# A nanobody against a Kineosporia phosphopantetheinyl transferase

A helix-borne tryptophan was the most distinctive residue of this site, lying near methionine and isoleucine side chains, with charged residues farther out. The target was a 4'-phosphopantetheinyl transferase superfamily protein from Kineosporia, possibly a single domain of it. Every structure and outcome here was predicted by a model, not measured.

Target: MPEARTTPEPTLTSIPPAGAHPAPAGSAVEIWWARVDVGNLSDDTRTRLASDLDESRTAKIERYRRAEDRDRGLAAHSLLRRVLTSVTGTPPAELDLGSFCITCNEHGHGKPYLSSGDGARPVELNLSHSGEIVIVALAAPGVQIGVDVEQSRTVDWDAMRSSIFADQEWAATERRTDREHRRLFTWARKESSVKASGHGLSLPLRGVVTVEETEGTWSASMPQGVGRVAGADLDLGPDVAAAVAVLRESGWPEPPALHQVEIG

Starting nanobody: QVQLQESGGGLVQAGGSLRLSCAASAADFRRYFMGWYRQAPGKERAAAAAAAPDGSTSAADSVKGRFTISRDNAKNTVYLQMNSLKPEDTAVYYCAAFRFGSDGDDYWGQGTQVTVSS

The predicted pose of the binder on its target:
């Protein structure tokens, strides 16, 4: 008989107080994530989450038309800022968050980063959200990390297949009964990889071909001379495809530490 | 927030051509997969063509060789050149923008009617 998959009740983690949580060291990766009832948060919860954000971010989120988008934005950015506060001691709304696009060589869009008052980067971060899921990845300074999450949905791959998948990757999924889920995982692996390098979707995803290493771990060679990634799938439940990648030439980092938190 | 506006639909005879345009109001347009989808009477909406952020394009088998998608990131615009049109291409054509992961839900235009007379 195949072993029955059992998922115990999730054990929720509290985010440590300001300054009480050391940044990850060496090759360690931390994943902080939540499942959020987007569209249905109470006004008290929305106010509390908004208090973590700066005015610019709050104004941007307020302009979203759908309640789900507003709730997801509040939850994702509050989670990010609370986790960063636990490391830095800086109040959430005062964190100096920027973004940089390596393709454009410009600040103001692209991969987010955190600065300290002396210009140093006290921790590396990446953020993703999809459906009800928000996720933050942390790593030590200088560790180029990317994370991606995709809540399960039907995707019409027909018109996009050749832009995303190598022929061998596609063929490997065709015979599987879980092929829709595996295709979303393949996408999450590729997107986390290009986020790790900072290029994002400007890199040709078809050229990011993932190779299984052990169960749930993988690697890829990046196109255009970017280098290699080491990656891991994240088990966040049966309705979620999620992956984390670190830009590195060899070796798999220690397994990611997963922390599920409650937003709400 | 992305808003999409299609134009260029209409009535055309079989064998003819049309060019659809989709103007996008997005600050980060270049980060989206852009696509054209169509819904024929009595059928489910199906993908016709897609243009990836890296500039690569693809098309569904039913329209390969006849439909060509292109995008102009400077103008935040995607186009669908439709040649050798057949009556079975009659459908409402939708522009869509999507990305997986952070910042993204799928966005859809209102659609533009293409009618191909025999």

Numbering runs sequentially along each chain, without an antibody scheme. Every swap was made in the binder, on the best design so far, called the current lead.

## The helical face and its charged surroundings

S58M drew a predicted call of worse than the current lead, then the starting nanobody. In CDR2, S58 had hydrogen-bonded to the backbone of target A159. The variant could not be placed reliably, perhaps because methionine was longer and lacked the hydroxyl.

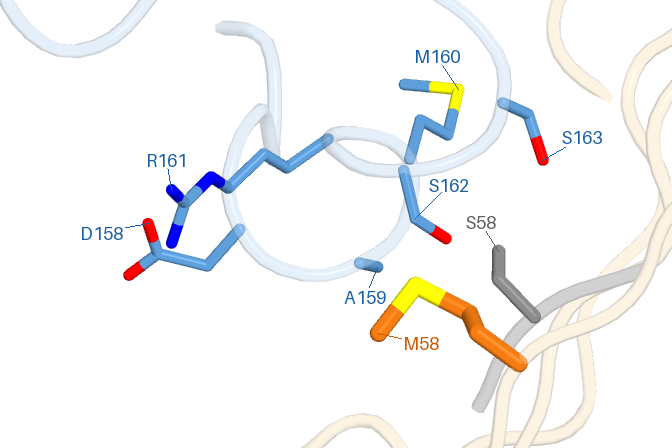
S58M near target A159 and S162, with the old side chain gray, the new one orange and target residues blue. Dashes in these pictures mark polar contacts in a single prediction; only those that persist from model to model count as bonds in the text.

The design carrying F33V underperformed the current lead in predicted binding. The CDR1 ring had rested against the tryptophan, target W187, along with M160, I164 and L205. No dependable complex emerged with valine, which was probably too small to span that surface.

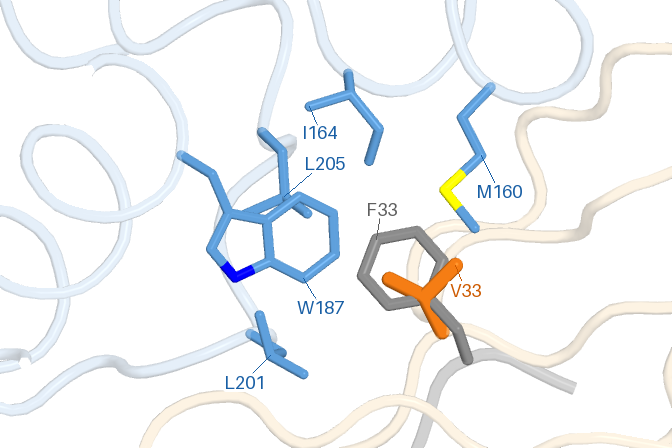
F33V beside target M160, I164 and W187.

For D105N, predicted affinity was similar to the current lead's. In CDR3, D105 had formed salt bridges with target R66 and R72 while sitting near the like-charged D69. Asparagine gave up the bridges but hydrogen-bonded to D69, apparently an even trade.

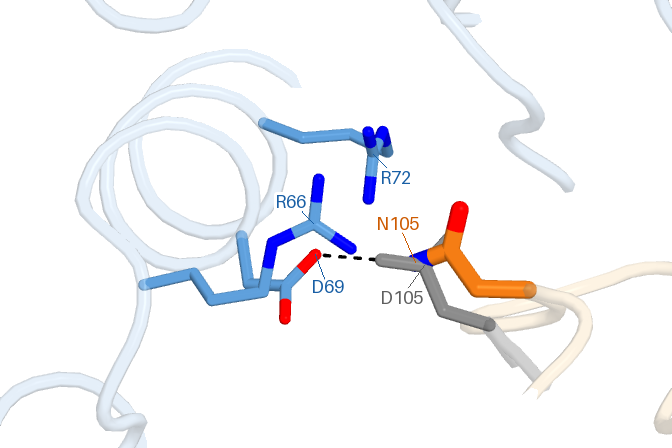
D105N among target R66, D69 and R72.

D106E likely made a poorer binder than the current lead. D106, in CDR3, had only grazed target R153, yet lengthening it by one carbon left the binding mode uncertain. That faint contact did not explain the loss.

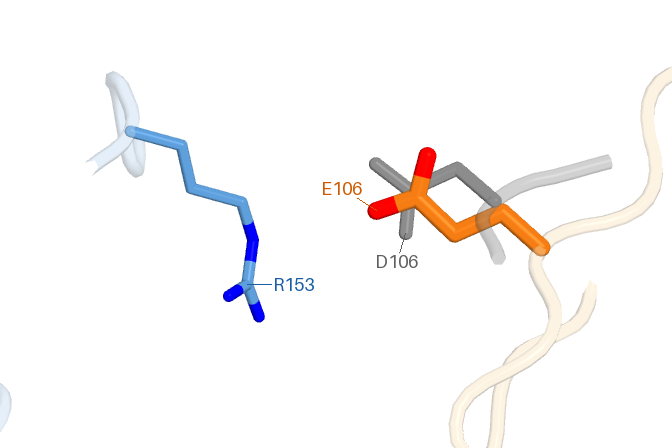
D106E near target R153.

With R99E, affinity was expected to decrease. R99 of CDR3 had brushed target E191, and the variant found no convincing placement. Bringing one acid near another may have been responsible.

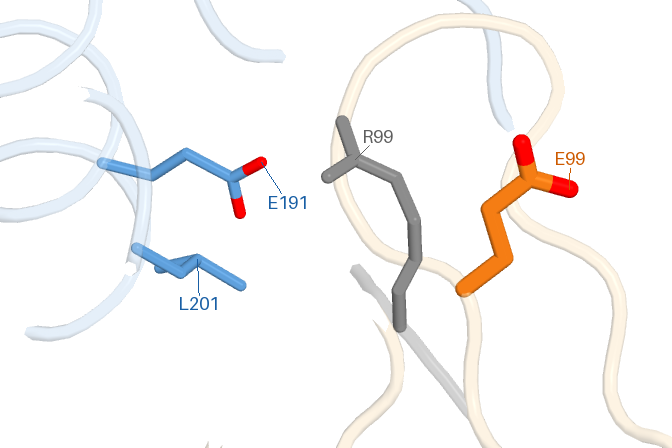
R99E laid onto the earlier design's pose, with target E191 and L201.

## Where CDR2 and CDR3 met the target

Given D54S, the model expected essentially unaltered binding. In CDR2, D54 had leaned on target P204, whereas serine only skimmed the loop from L201 to P204. Binder S56 also lost its hydrogen bond to target S163, so neither contact seemed essential.

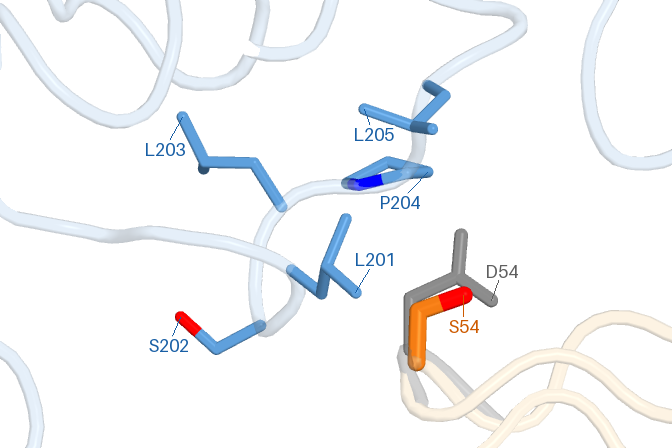
D54S beside the target loop from L201 to L205.

For F100Y, the predicted call was worse. This CDR3 ring had nestled against target E150, R153, V155 and W187. Adding a hydroxyl left no trustworthy pose, suggesting little room for an extra polar group.

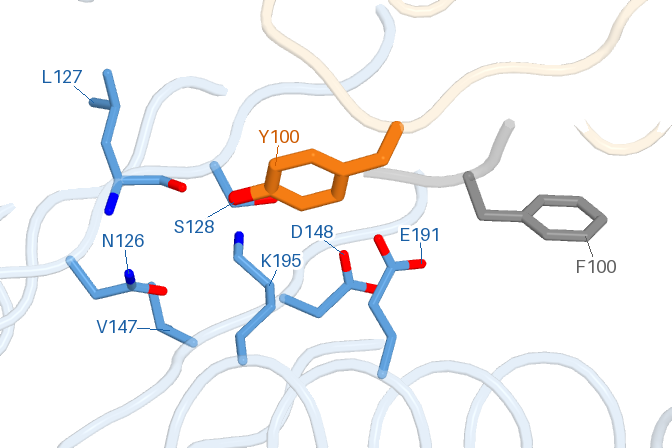
F100Y laid onto the earlier design's pose, with target S128, D148, E191 and K195.

The design carrying D105R far outperformed the current lead in predicted binding, and replaced it. Arginine turned the clash of charges with target D69 into a salt bridge and lay against R66, despite their shared charge. Since asparagine had changed little, the positive charge or longer reach probably mattered.

The pose also shifted, so the gain may not have been purely local. In the binder's framework, Y37 gained a hydrogen bond to target D156 and contact with A159, while A47 traded its backbone bond to D156 for contact with D158. Binder Q3 left target R65, and S56 lost its bond to target S163.

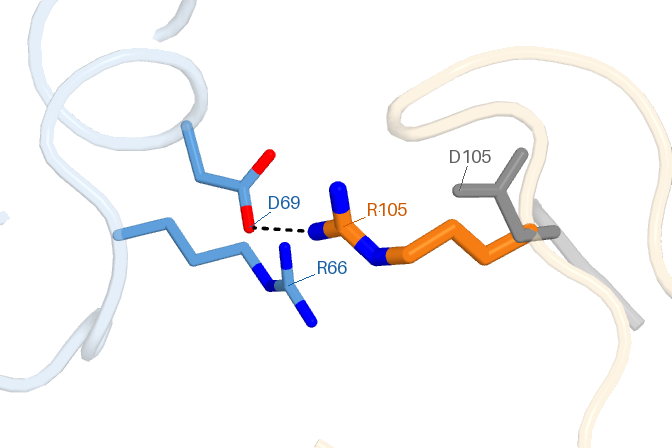
D105R with target R66 and D69, the old binder laid onto the new pose.

## Around target S163 and the H129 strand

For A52G+S58T, predicted affinity was higher, and this design became the current lead. CDR2 position 52 barely reached target S163 either way. S58, by then hydrogen-bonded to target S162, gave way to a threonine bonded to the A159 backbone.

Binder S56 regained its bond to target S163, F33 picked up contact with S163 and F98 with R153, while Y37 and A47 lost their packing on A159 and D158. CDR2 may have seated better, but neither swap could be credited alone.

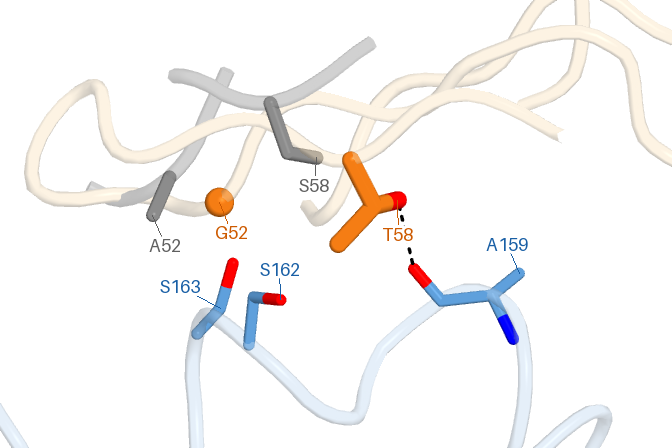
A52G+S58T beside target A159, S162 and S163.

G52L likely made a far poorer binder than the current lead. Leucine pressed on target S163, which glycine had hardly touched, but binder F33, A50 and F100 lost contact with target S163, A159 and M160, respectively. The added bulk probably propped the surfaces apart.

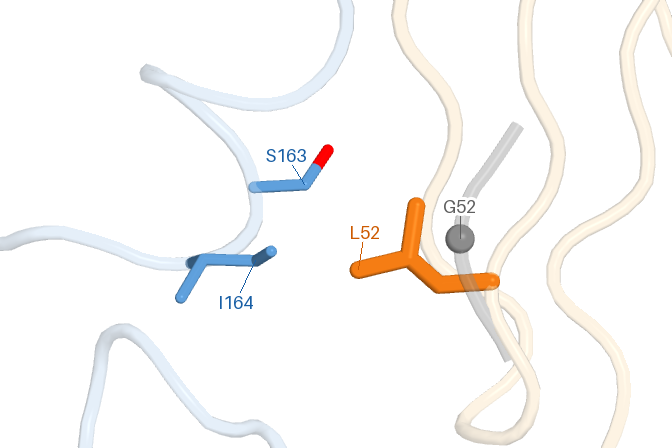
G52L next to target S163 and I164.

With S102G, affinity was expected to stay put. Both residues paired their CDR3 backbone with that of target H129 and G131, which needed no side chain. Binder F98 lost contact with target R153 and V155, at no evident cost.

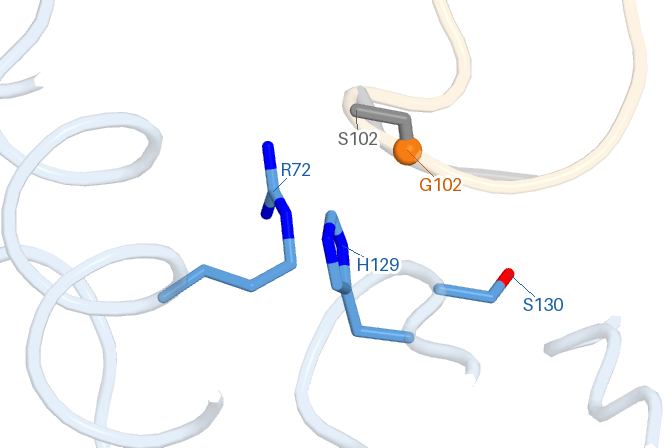
S102G near target R72, H129 and S130.

Given T58N, the model expected much the same binding. The hydrogen bond moved from the backbone of target A159 to that of D158. Together with the methionine result, this suggested that a compact polar side chain suited position 58.

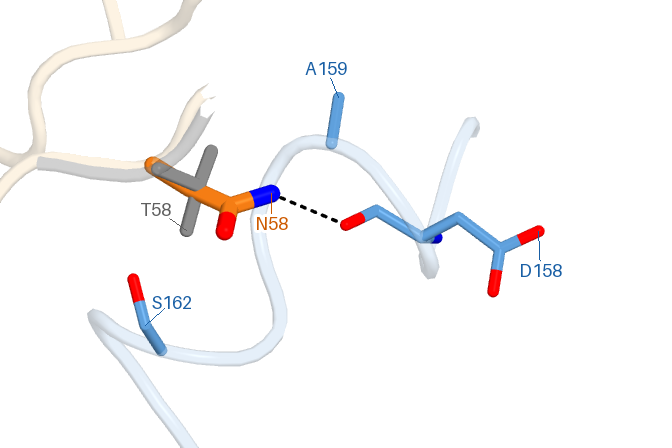
T58N with target D158, A159 and S162.

For F33L, the predicted call was far worse. The ring had covered target M160, S163, I164 and W187, and the leucine variant had no reliable pose. Two aliphatic replacements had now fallen short, implying a need for a broad, flat face as well as hydrophobicity.

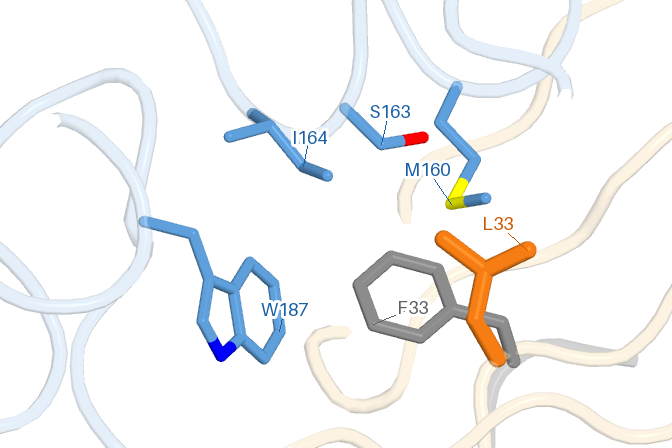
F33L facing target M160, S163, I164 and W187.

## CDR3 and the flanking loops

The design carrying D106W outperformed the current lead in predicted binding and took its place. D106 had by then formed a salt bridge with target R153. Tryptophan instead hydrogen-bonded to the T154 backbone and lay across D156 and M160. The ring's extra surface, which glutamate could not offer, seemingly outweighed losing both the bridge and binder G104's backbone bond to R153.

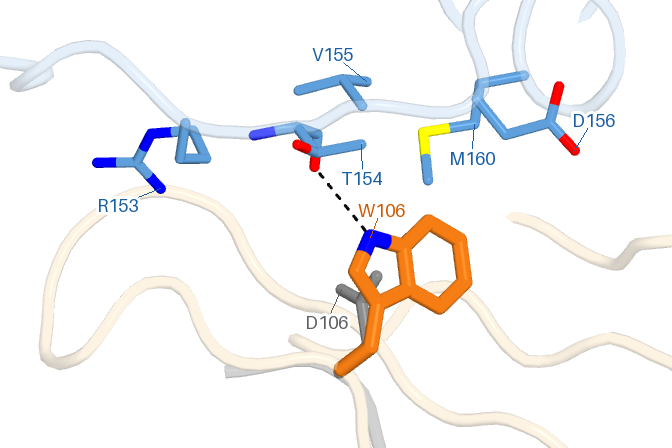
D106W along target R153, T154, D156 and M160.

For R105W, predicted affinity was lower than the current lead's. Tryptophan kept the contact with target R66 but forfeited arginine's salt bridges to E68 and D69. Although binder S102 gained a backbone bond to target R72, bulk apparently could not replace charge here.

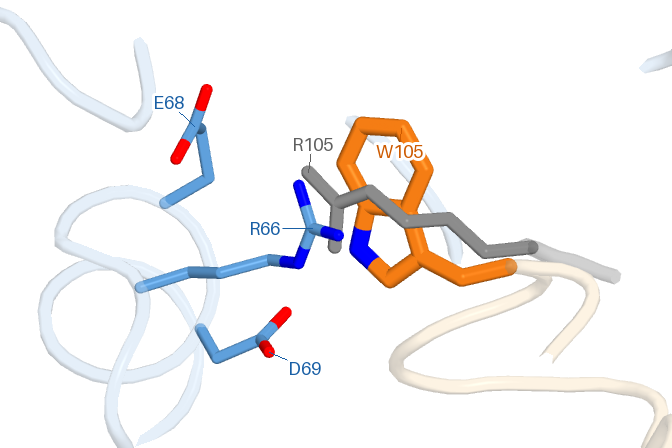
R105W beside target R66, E68 and D69.

P53A+R99K likely made a far poorer binder than the current lead. In CDR2, alanine still touched target L201, as proline had. R99 had grazed target R153, while lysine held no lasting contact, and binder S102 gained contacts with target R72 and H129. These changes did not explain so large a drop, and neither swap was isolated.

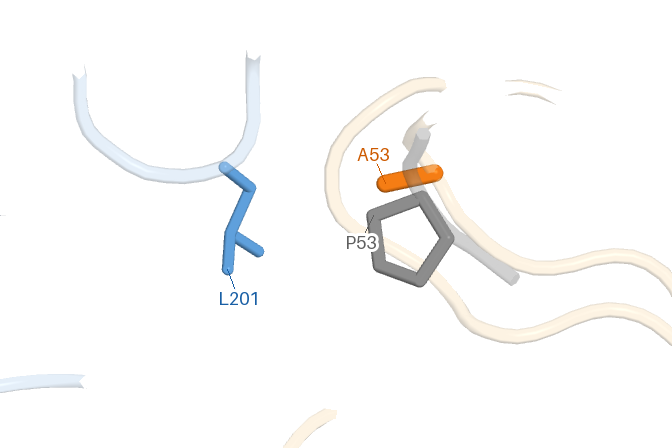
P53A beside target L201.

## The interface as a whole

The best design overall carried A52G+S58T+D105R+D106W. It was predicted to bind far better than the starting nanobody, with a confidently modelled interface.

Final nanobody: QVQLQESGGGLVQAGGSLRLSCAASAADFRRYFMGWYRQAPGKERAAAAAAGPDGSTTAADSVKGRFTISRDNAKNTVYLQMNSLKPEDTAVYYCAAFRFGSDGRWYWGQGTQVTVSS

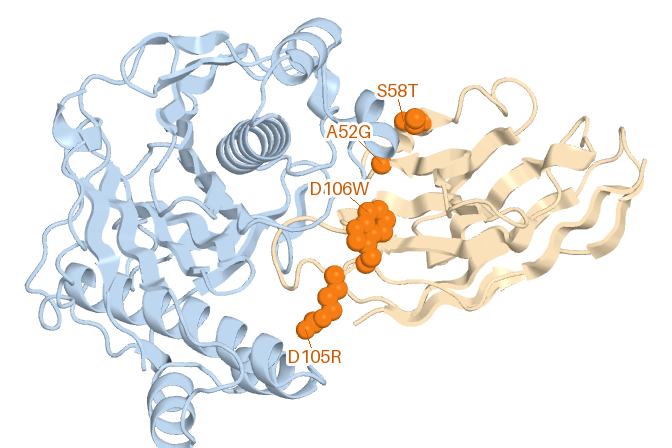
The whole final complex, target pale blue and binder pale orange, with side chains that differ from the start as orange spheres.

The predictions favored phenylalanine at binder positions 33 and 100, both against target M160, I164 and W187. They also favored arginine at 105, reaching target E68 and D69, and tryptophan at 106, covering D156 and M160. CDR2 did best with little bulk at 52 and a compact hydrogen-bonding residue at 58. Positions 54 and 102 tolerated smaller side chains, with 102 binding through its backbone.

The predictions argued against aliphatic replacements at 33, tyrosine at 100, leucine at 52, methionine at 58, glutamate at 99 or 106, and trading R105 for tryptophan. Binder P53 and R99 were best kept, although their separate contributions remained unresolved.